Client: Which surface of the target does this binder cover?

Consultant: A patch of helices, a strand and neighbouring loops on a bacterial response regulatory domain-containing protein.

Client: Here is the target: MERPLLLVEDSDPDAEALVRVARKLPLSVPVVRVPDGESALDYLFQRGAYVGAPRPMLVLLDLNLPGIGGQEVLALLKADPVLRTLPIIIFSNSTEARDVSSAYSGGANSYLFKPGDAVGLQEAARALECFWFNAARLPGLEEPRG

And the starting minibinder, of 73 residues: SREERLLRVAREVIRIAREQGDPWGFLAQLLWIYLRLRGSPEARRELVSLVEEAFPDDPEFVEKFRELTEKYN

Folding the sequences together gives this model.
Amino acid sequence: MERPLLLVEDSDPDAEALVRVARKLPLSVPVVRVPDGESALDYLFQRGAYVGAPRPMLVLLDLNLPGIGGQEVLALLKADPVLRTLPIIIFSNSTEARDVSSAYSGGANSYLFKPGDAVGLQEAARALECFWFNAARLPGLEEPRG
Amino acid sequence: SREERLLRVAREVIRIAREQGDPWGFLAQLLWIYLRLRGSPEARRELVSLVEEAFPDDPEFVEKFRELTEKYN
């Protein structure tokens, strides 16, 4: 069973751009997009329409989500004894060091500045490739087989 | 400026990495900051110097970071 990259992003143009850039990577990992925090929680906790959904290998989480915000999603995931081991990369428009520190204190595994142009999206894809390669080699990010 | 903000983020990431005692989990974010500093060669040089100064006992990490900055330049 292929485990996807879960993209939590409410902006359709931004989500479509990230999906396109991710598909240019040499990785053949499917991308599943959900548009808000409630859908992200339903997916990750396998509720409603997402019963039986494959657990993602990596979550890309926008902090600015309608309804339940990204910080609350992060907190709920990290409070769960099973889901807290999922790697979570935060997307944000903020370049403030305090926001980065807050995200890491909340349990984020990395923090990407939300790209504003096509070059920025390609750079984000390179960073995702680097994280993906190193996550597969780092303790605590590997999954149990079976 | 944008460069100053990114370098402040890099310093915070490095501080966190040193507290955890394992910089390898932060390699992707440091590379990403380097890429975002495109067009700012002085800021890029400062970032590389910050990484070299912060992890003197981890030469394999520093070498890998420099290799990636050249690969994705």

Consultant: Every structure here, and the direction of every binding change, is computed and has no measurement behind it. The starting design, our first lead, has no reliable placement on the target.

Client: Do p.Arg15Val and p.Phe26Tyr together make it a better binder?

Consultant: No, a worse one, by prediction. These sit in binder helices 1 and 2. Neither design docks convincingly, so contacts cannot explain it.

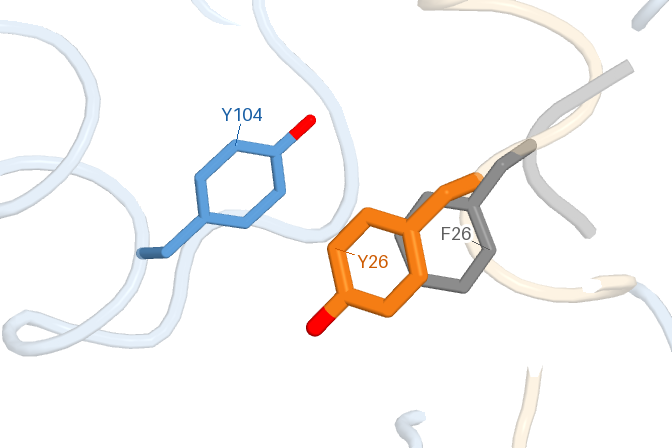
Binder p.Phe26Tyr near target Tyr104, with the old side chain gray, the new one orange and target residues blue. These views use one predicted model apiece and draw its polar contacts as dashes; the text goes by what most predictions agree on, which may be fewer bonds.

Client: Is p.Arg38Phe positive, negative or null for affinity?

Consultant: Negative, the prediction says. A binder loop trades a charge for an aromatic ring, but the pose stays uncertain, as does the cause.

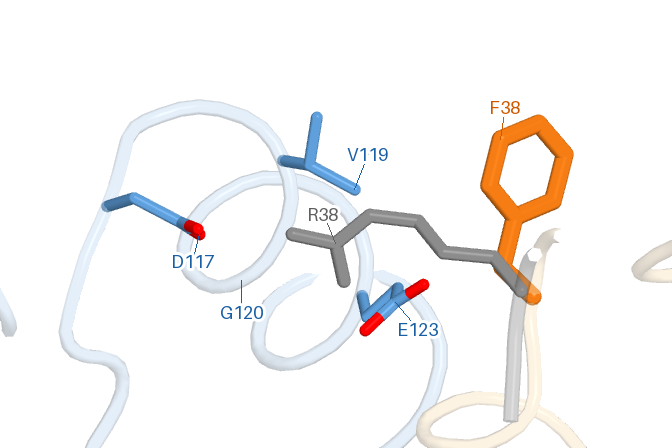
Binder p.Arg38Phe with target Asp117, Val119, Gly120 and Glu123.

Client: Does p.Ala28Lys weaken or strengthen the association?

Consultant: It is predicted to weaken it. Helix 2 gains a long, charged side chain, with no dependable contacts to interpret. The starting design remains the current lead.

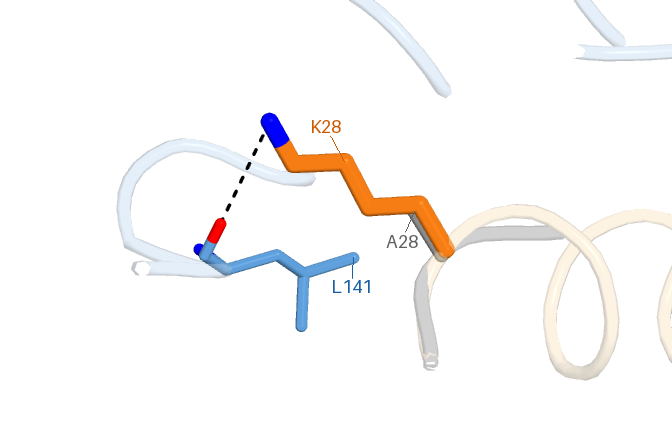
Binder p.Ala28Lys with target Leu141, the old binder laid onto the new pose.

Client: Does p.Gln29Thr make the association less stable?

Consultant: No, the modelled association becomes more stable, and this becomes the current lead. A well-defined pose appears, with Thr29 in helix 2 hydrogen-bonding to target Tyr104, Ser110 and the backbone of Tyr111. A short side chain bearing a hydroxyl probably fits against this strand better than a long, flexible glutamine.

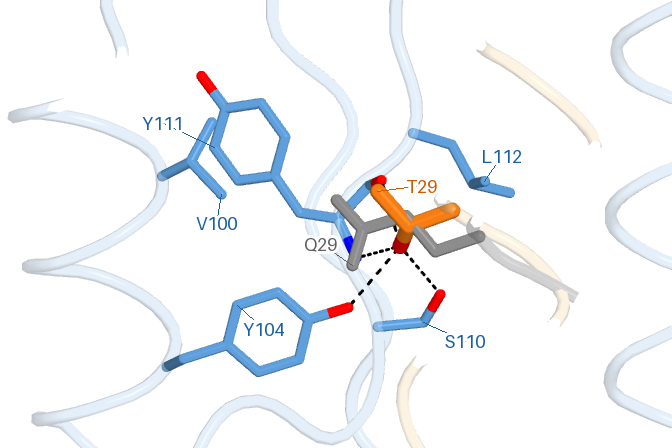
Binder p.Gln29Thr with target Val100, Tyr104, Ser110, Tyr111 and Leu112.

Client: If p.Phe26Tyr goes in alone, is the complex more or less stable?

Consultant: Far less stable, as computed. Binder Phe26 rests against target Tyr104, and with tyrosine the pose becomes unreliable. The only addition is a hydroxyl, which may lack room or a hydrogen-bond partner.

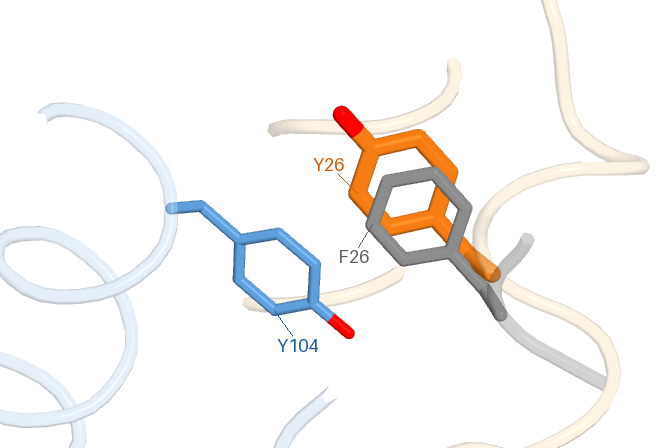
Binder p.Phe26Tyr beside target Tyr104.

Client: How would you classify p.Phe26Met with p.Leu35Tyr?

Consultant: Affinity-reducing, by prediction. In the current lead, Phe26 meets target Tyr104, while Leu35, also in helix 2, lies against target Glu123 and Arg126. The variant has no clear placement, and either mutation could be responsible.

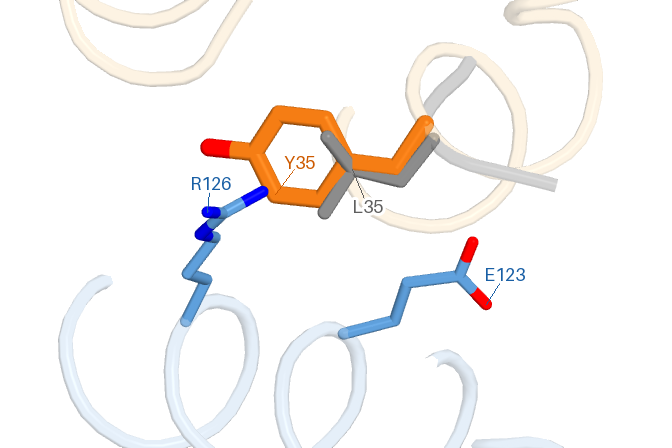
Binder p.Leu35Tyr with target Glu123 and Arg126.

Client: Do p.Asp22Glu and p.Trp24Tyr make a better binder?

Consultant: No, predicted binding is about the same, so neither is kept. Binder loop residue Asp22 grazes target Arg137 and Pro139, and Trp24 in helix 2 leans on that arginine. Neither replacement holds a steady contact. Those contacts may matter little, or shifts elsewhere may compensate, such as binder Leu68 reaching target Cys130.

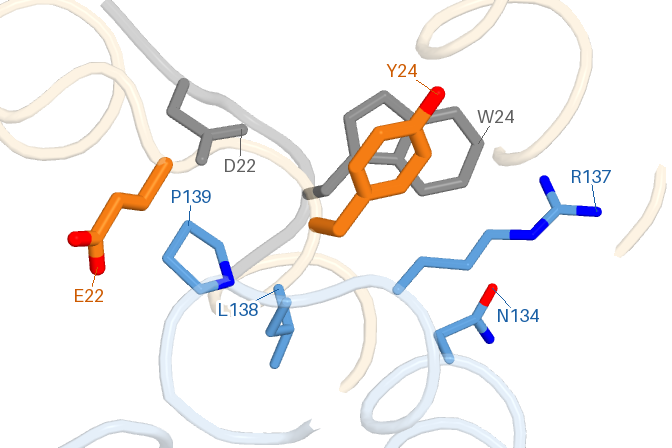
Binder p.Asp22Glu and p.Trp24Tyr with target Asn134, Arg137, Leu138 and Pro139.

Client: How do you rate p.Leu35Tyr with p.Glu60Thr for affinity?

Consultant: Strongly negative, as modelled. Glu60 in binder helix 4 forms a salt bridge with target Arg137, which threonine cannot make, and no trustworthy pose remains. Both rounds with binder Tyr35 fare poorly, hinting that its ring crowds target Glu123 and Arg126, but neither isolates it.

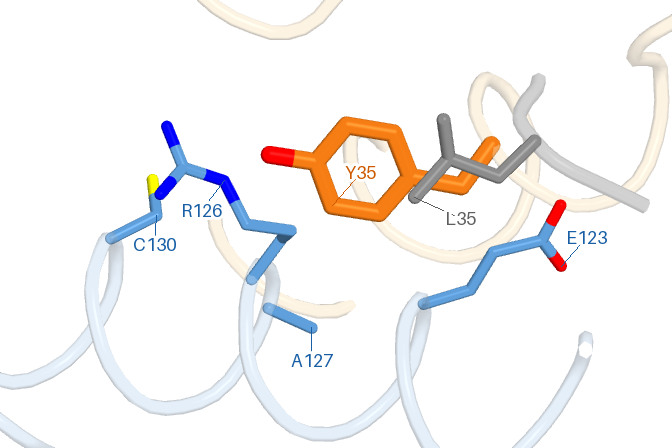
Binder p.Leu35Tyr with target Glu123, Arg126, Ala127 and Cys130.

Client: Do p.Phe26His and p.Tyr72Phe weaken or strengthen the association?

Consultant: They are expected to weaken it greatly, and the placement becomes uncertain. Tyr72 in binder helix 4 touches target Arg126 and hydrogen-bonds to Glu129; phenylalanine lacks the hydroxyl for that bond. Histidine, meanwhile, offers target Tyr104 a smaller, more polar ring. The two effects cannot be separated.

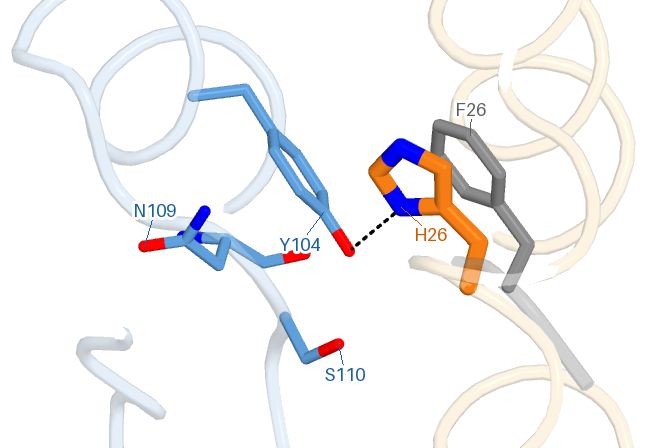
Binder p.Phe26His with target Tyr104, Asn109 and Ser110.

Client: Does p.Leu27Phe make the association less stable?

Consultant: Yes, the predicted association is less stable. Leu27 in helix 2 nestles against target Cys130 and Asn134, whereas the variant finds no settled pose. A rigid ring may be too bulky against this target helix.

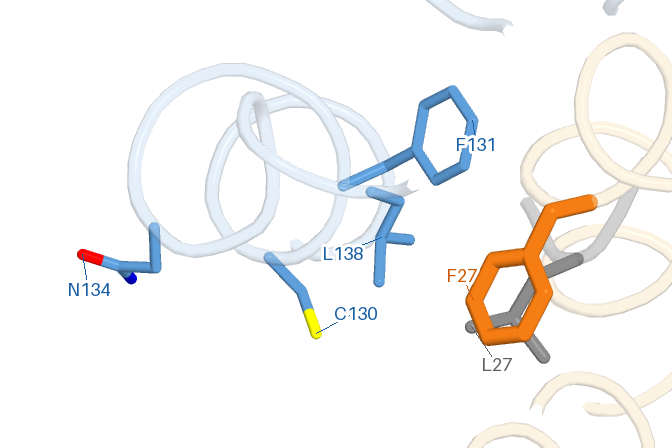
Binder p.Leu27Phe with target Cys130, Phe131, Asn134 and Leu138.

Client: With p.Gln20Arg and p.Lys64Gln, is the complex more or less stable?

Consultant: Far more stable, by prediction, and both join the current lead. In helix 1, Gln20 only brushes target Tyr104, while Arg20 hydrogen-bonds to its backbone. In helix 4, Lys64 skims target Asn134, and Gln64 has no lasting contact. Binder Val9 also shifts from target Thr95 to Ala97 and Val100, and binder Trp32 leaves target Gly120 and Ala124. Arginine's longer reach is a plausible reason, but neither mutation appears alone.

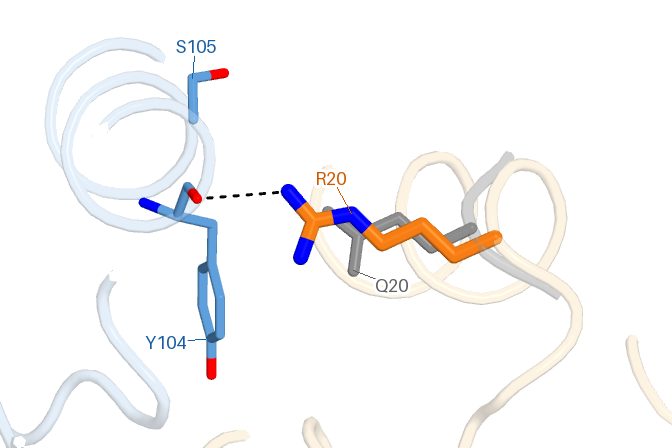
Binder p.Gln20Arg with target Tyr104 and Ser105.

Client: Is p.Arg20Leu with p.Phe26Leu affinity-enhancing, affinity-reducing or neutral?

Consultant: Affinity-reducing, as computed. Leu20 loses the bond to the backbone of target Tyr104, although Leu26 still touches that tyrosine and binder Ile16 joins it. The missing hydrogen bond, the missing ring or both could account for the decline.

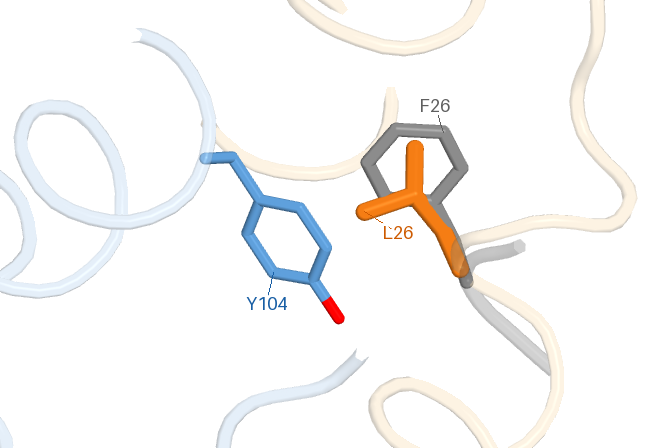
Binder p.Phe26Leu beside target Tyr104.

Client: Does p.Trp24Pro make this a better binder?

Consultant: No, it is predicted to be far worse. Trp24 lies against target Asn134 and Arg137, and Pro24 against Asn134 and Leu138. Binder Leu27 and Ala28 both lose target Cys130, though new contacts form elsewhere. Since tyrosine here seems tolerated in an earlier paired round, losing the aromatic ring or constraining the backbone may reseat helix 2.

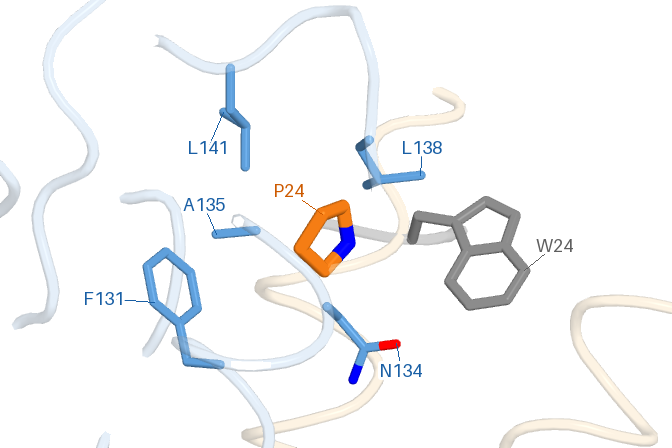
Binder p.Trp24Pro with target Phe131, Asn134 and Leu138, the old binder laid onto the new pose.

Client: Is p.Trp32Asn positive, negative or null for affinity?

Consultant: Strongly positive, by prediction, and it enters the current lead. Trp32 in helix 2 touches target Leu112, Phe113, Glu123 and Ala127. Asn32 keeps all but Glu123 and adds a hydrogen bond to the Phe113 backbone. Binder Leu6 and Ile33 now reach Phe113 too, and Val9 regains target Thr95. The smaller amide probably lets both helices settle closer while satisfying a polar backbone group on the strand.

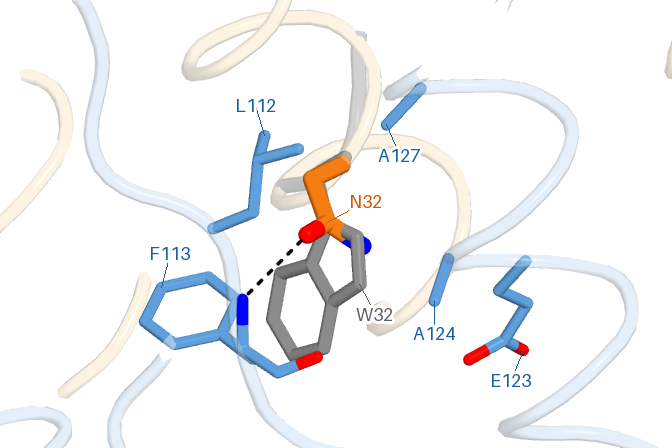
Binder p.Trp32Asn with target Leu112, Phe113, Glu123, Ala124 and Ala127.

Client: Does p.Arg36Ala weaken or strengthen the association?

Consultant: Neither, as modelled, and it is not kept. Arg36 in helix 2 touches target Phe113, hydrogen-bonds to the Lys114 backbone and forms a salt bridge with Glu123. Alanine retains only Phe113, while binder Val9 gains target Glu96. Those polar bonds may barely repay the cost of ordering an arginine and displacing its water.

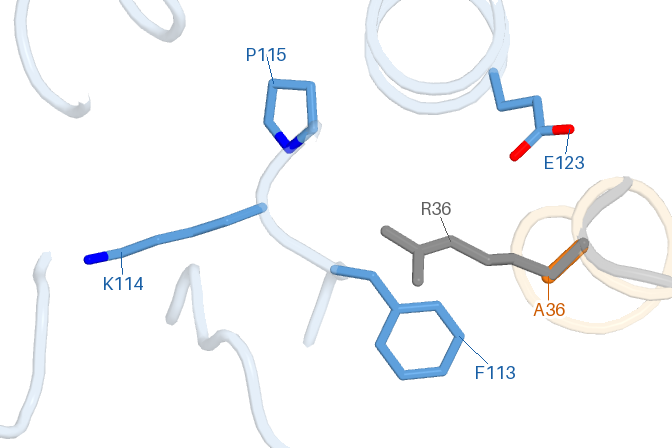
Binder p.Arg36Ala with target Phe113, Lys114, Pro115 and Glu123.

Client: Does p.Arg38Tyr make the association less stable?

Consultant: No, predicted stability is about the same, and the current lead stands. Loop residue Arg38 touches target Val119 and pairs with Glu123, while tyrosine makes no persistent contact. That salt bridge seems dispensable here, perhaps because binder Arg36 also pairs with Glu123. This leaves the poorer result for phenylalanine in the starting design unexplained.

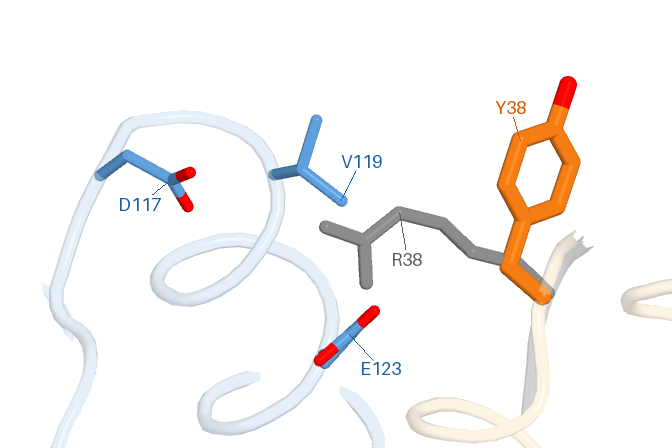
Binder p.Arg38Tyr with target Asp117, Val119 and Glu123.

Client: Which design comes out best overall?

Consultant: The one carrying p.Gln20Arg, p.Gln29Thr, p.Trp32Asn and p.Lys64Gln. It is predicted to bind far better than the start, with a confidently modelled interface: SREERLLRVAREVIRIARERGDPWGFLATLLNIYLRLRGSPEARRELVSLVEEAFPDDPEFVEQFRELTEKYN

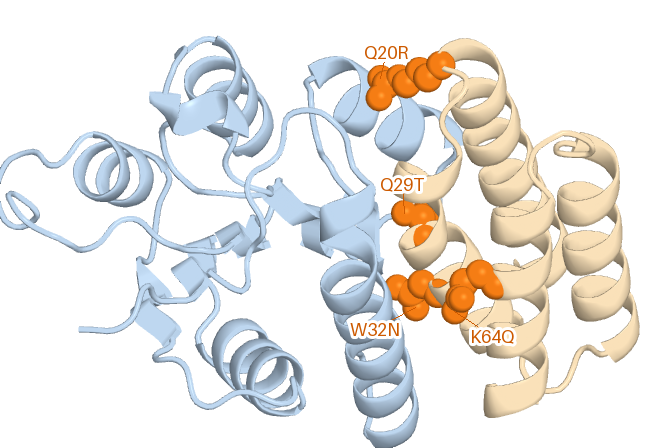
The final complex, with the target pale blue, the binder pale orange and side chains that differ from the start as orange spheres.

Client: So what does this target want from a binder?

Consultant: The predictions favor an interface carried by binder helix 2, with short polar side chains, Thr29 and Asn32, bonding to the backbone of the target strand at Tyr111 and Phe113. Around them, they favor Phe26 against target Tyr104, Leu27 against target Cys130 and probably an aromatic residue at binder position 24. Binder Arg20, Leu35, Glu60 and Tyr72 look worth keeping, though that evidence comes only from paired mutations. The salt bridges from binder Arg36 and Arg38 each appear optional when removed singly.

In the binder, the predictions argue against proline at 24, tyrosine at 26, phenylalanine at 27, bulky tryptophan at 32 and, in the starting design at least, lysine at 28 and phenylalanine at 38.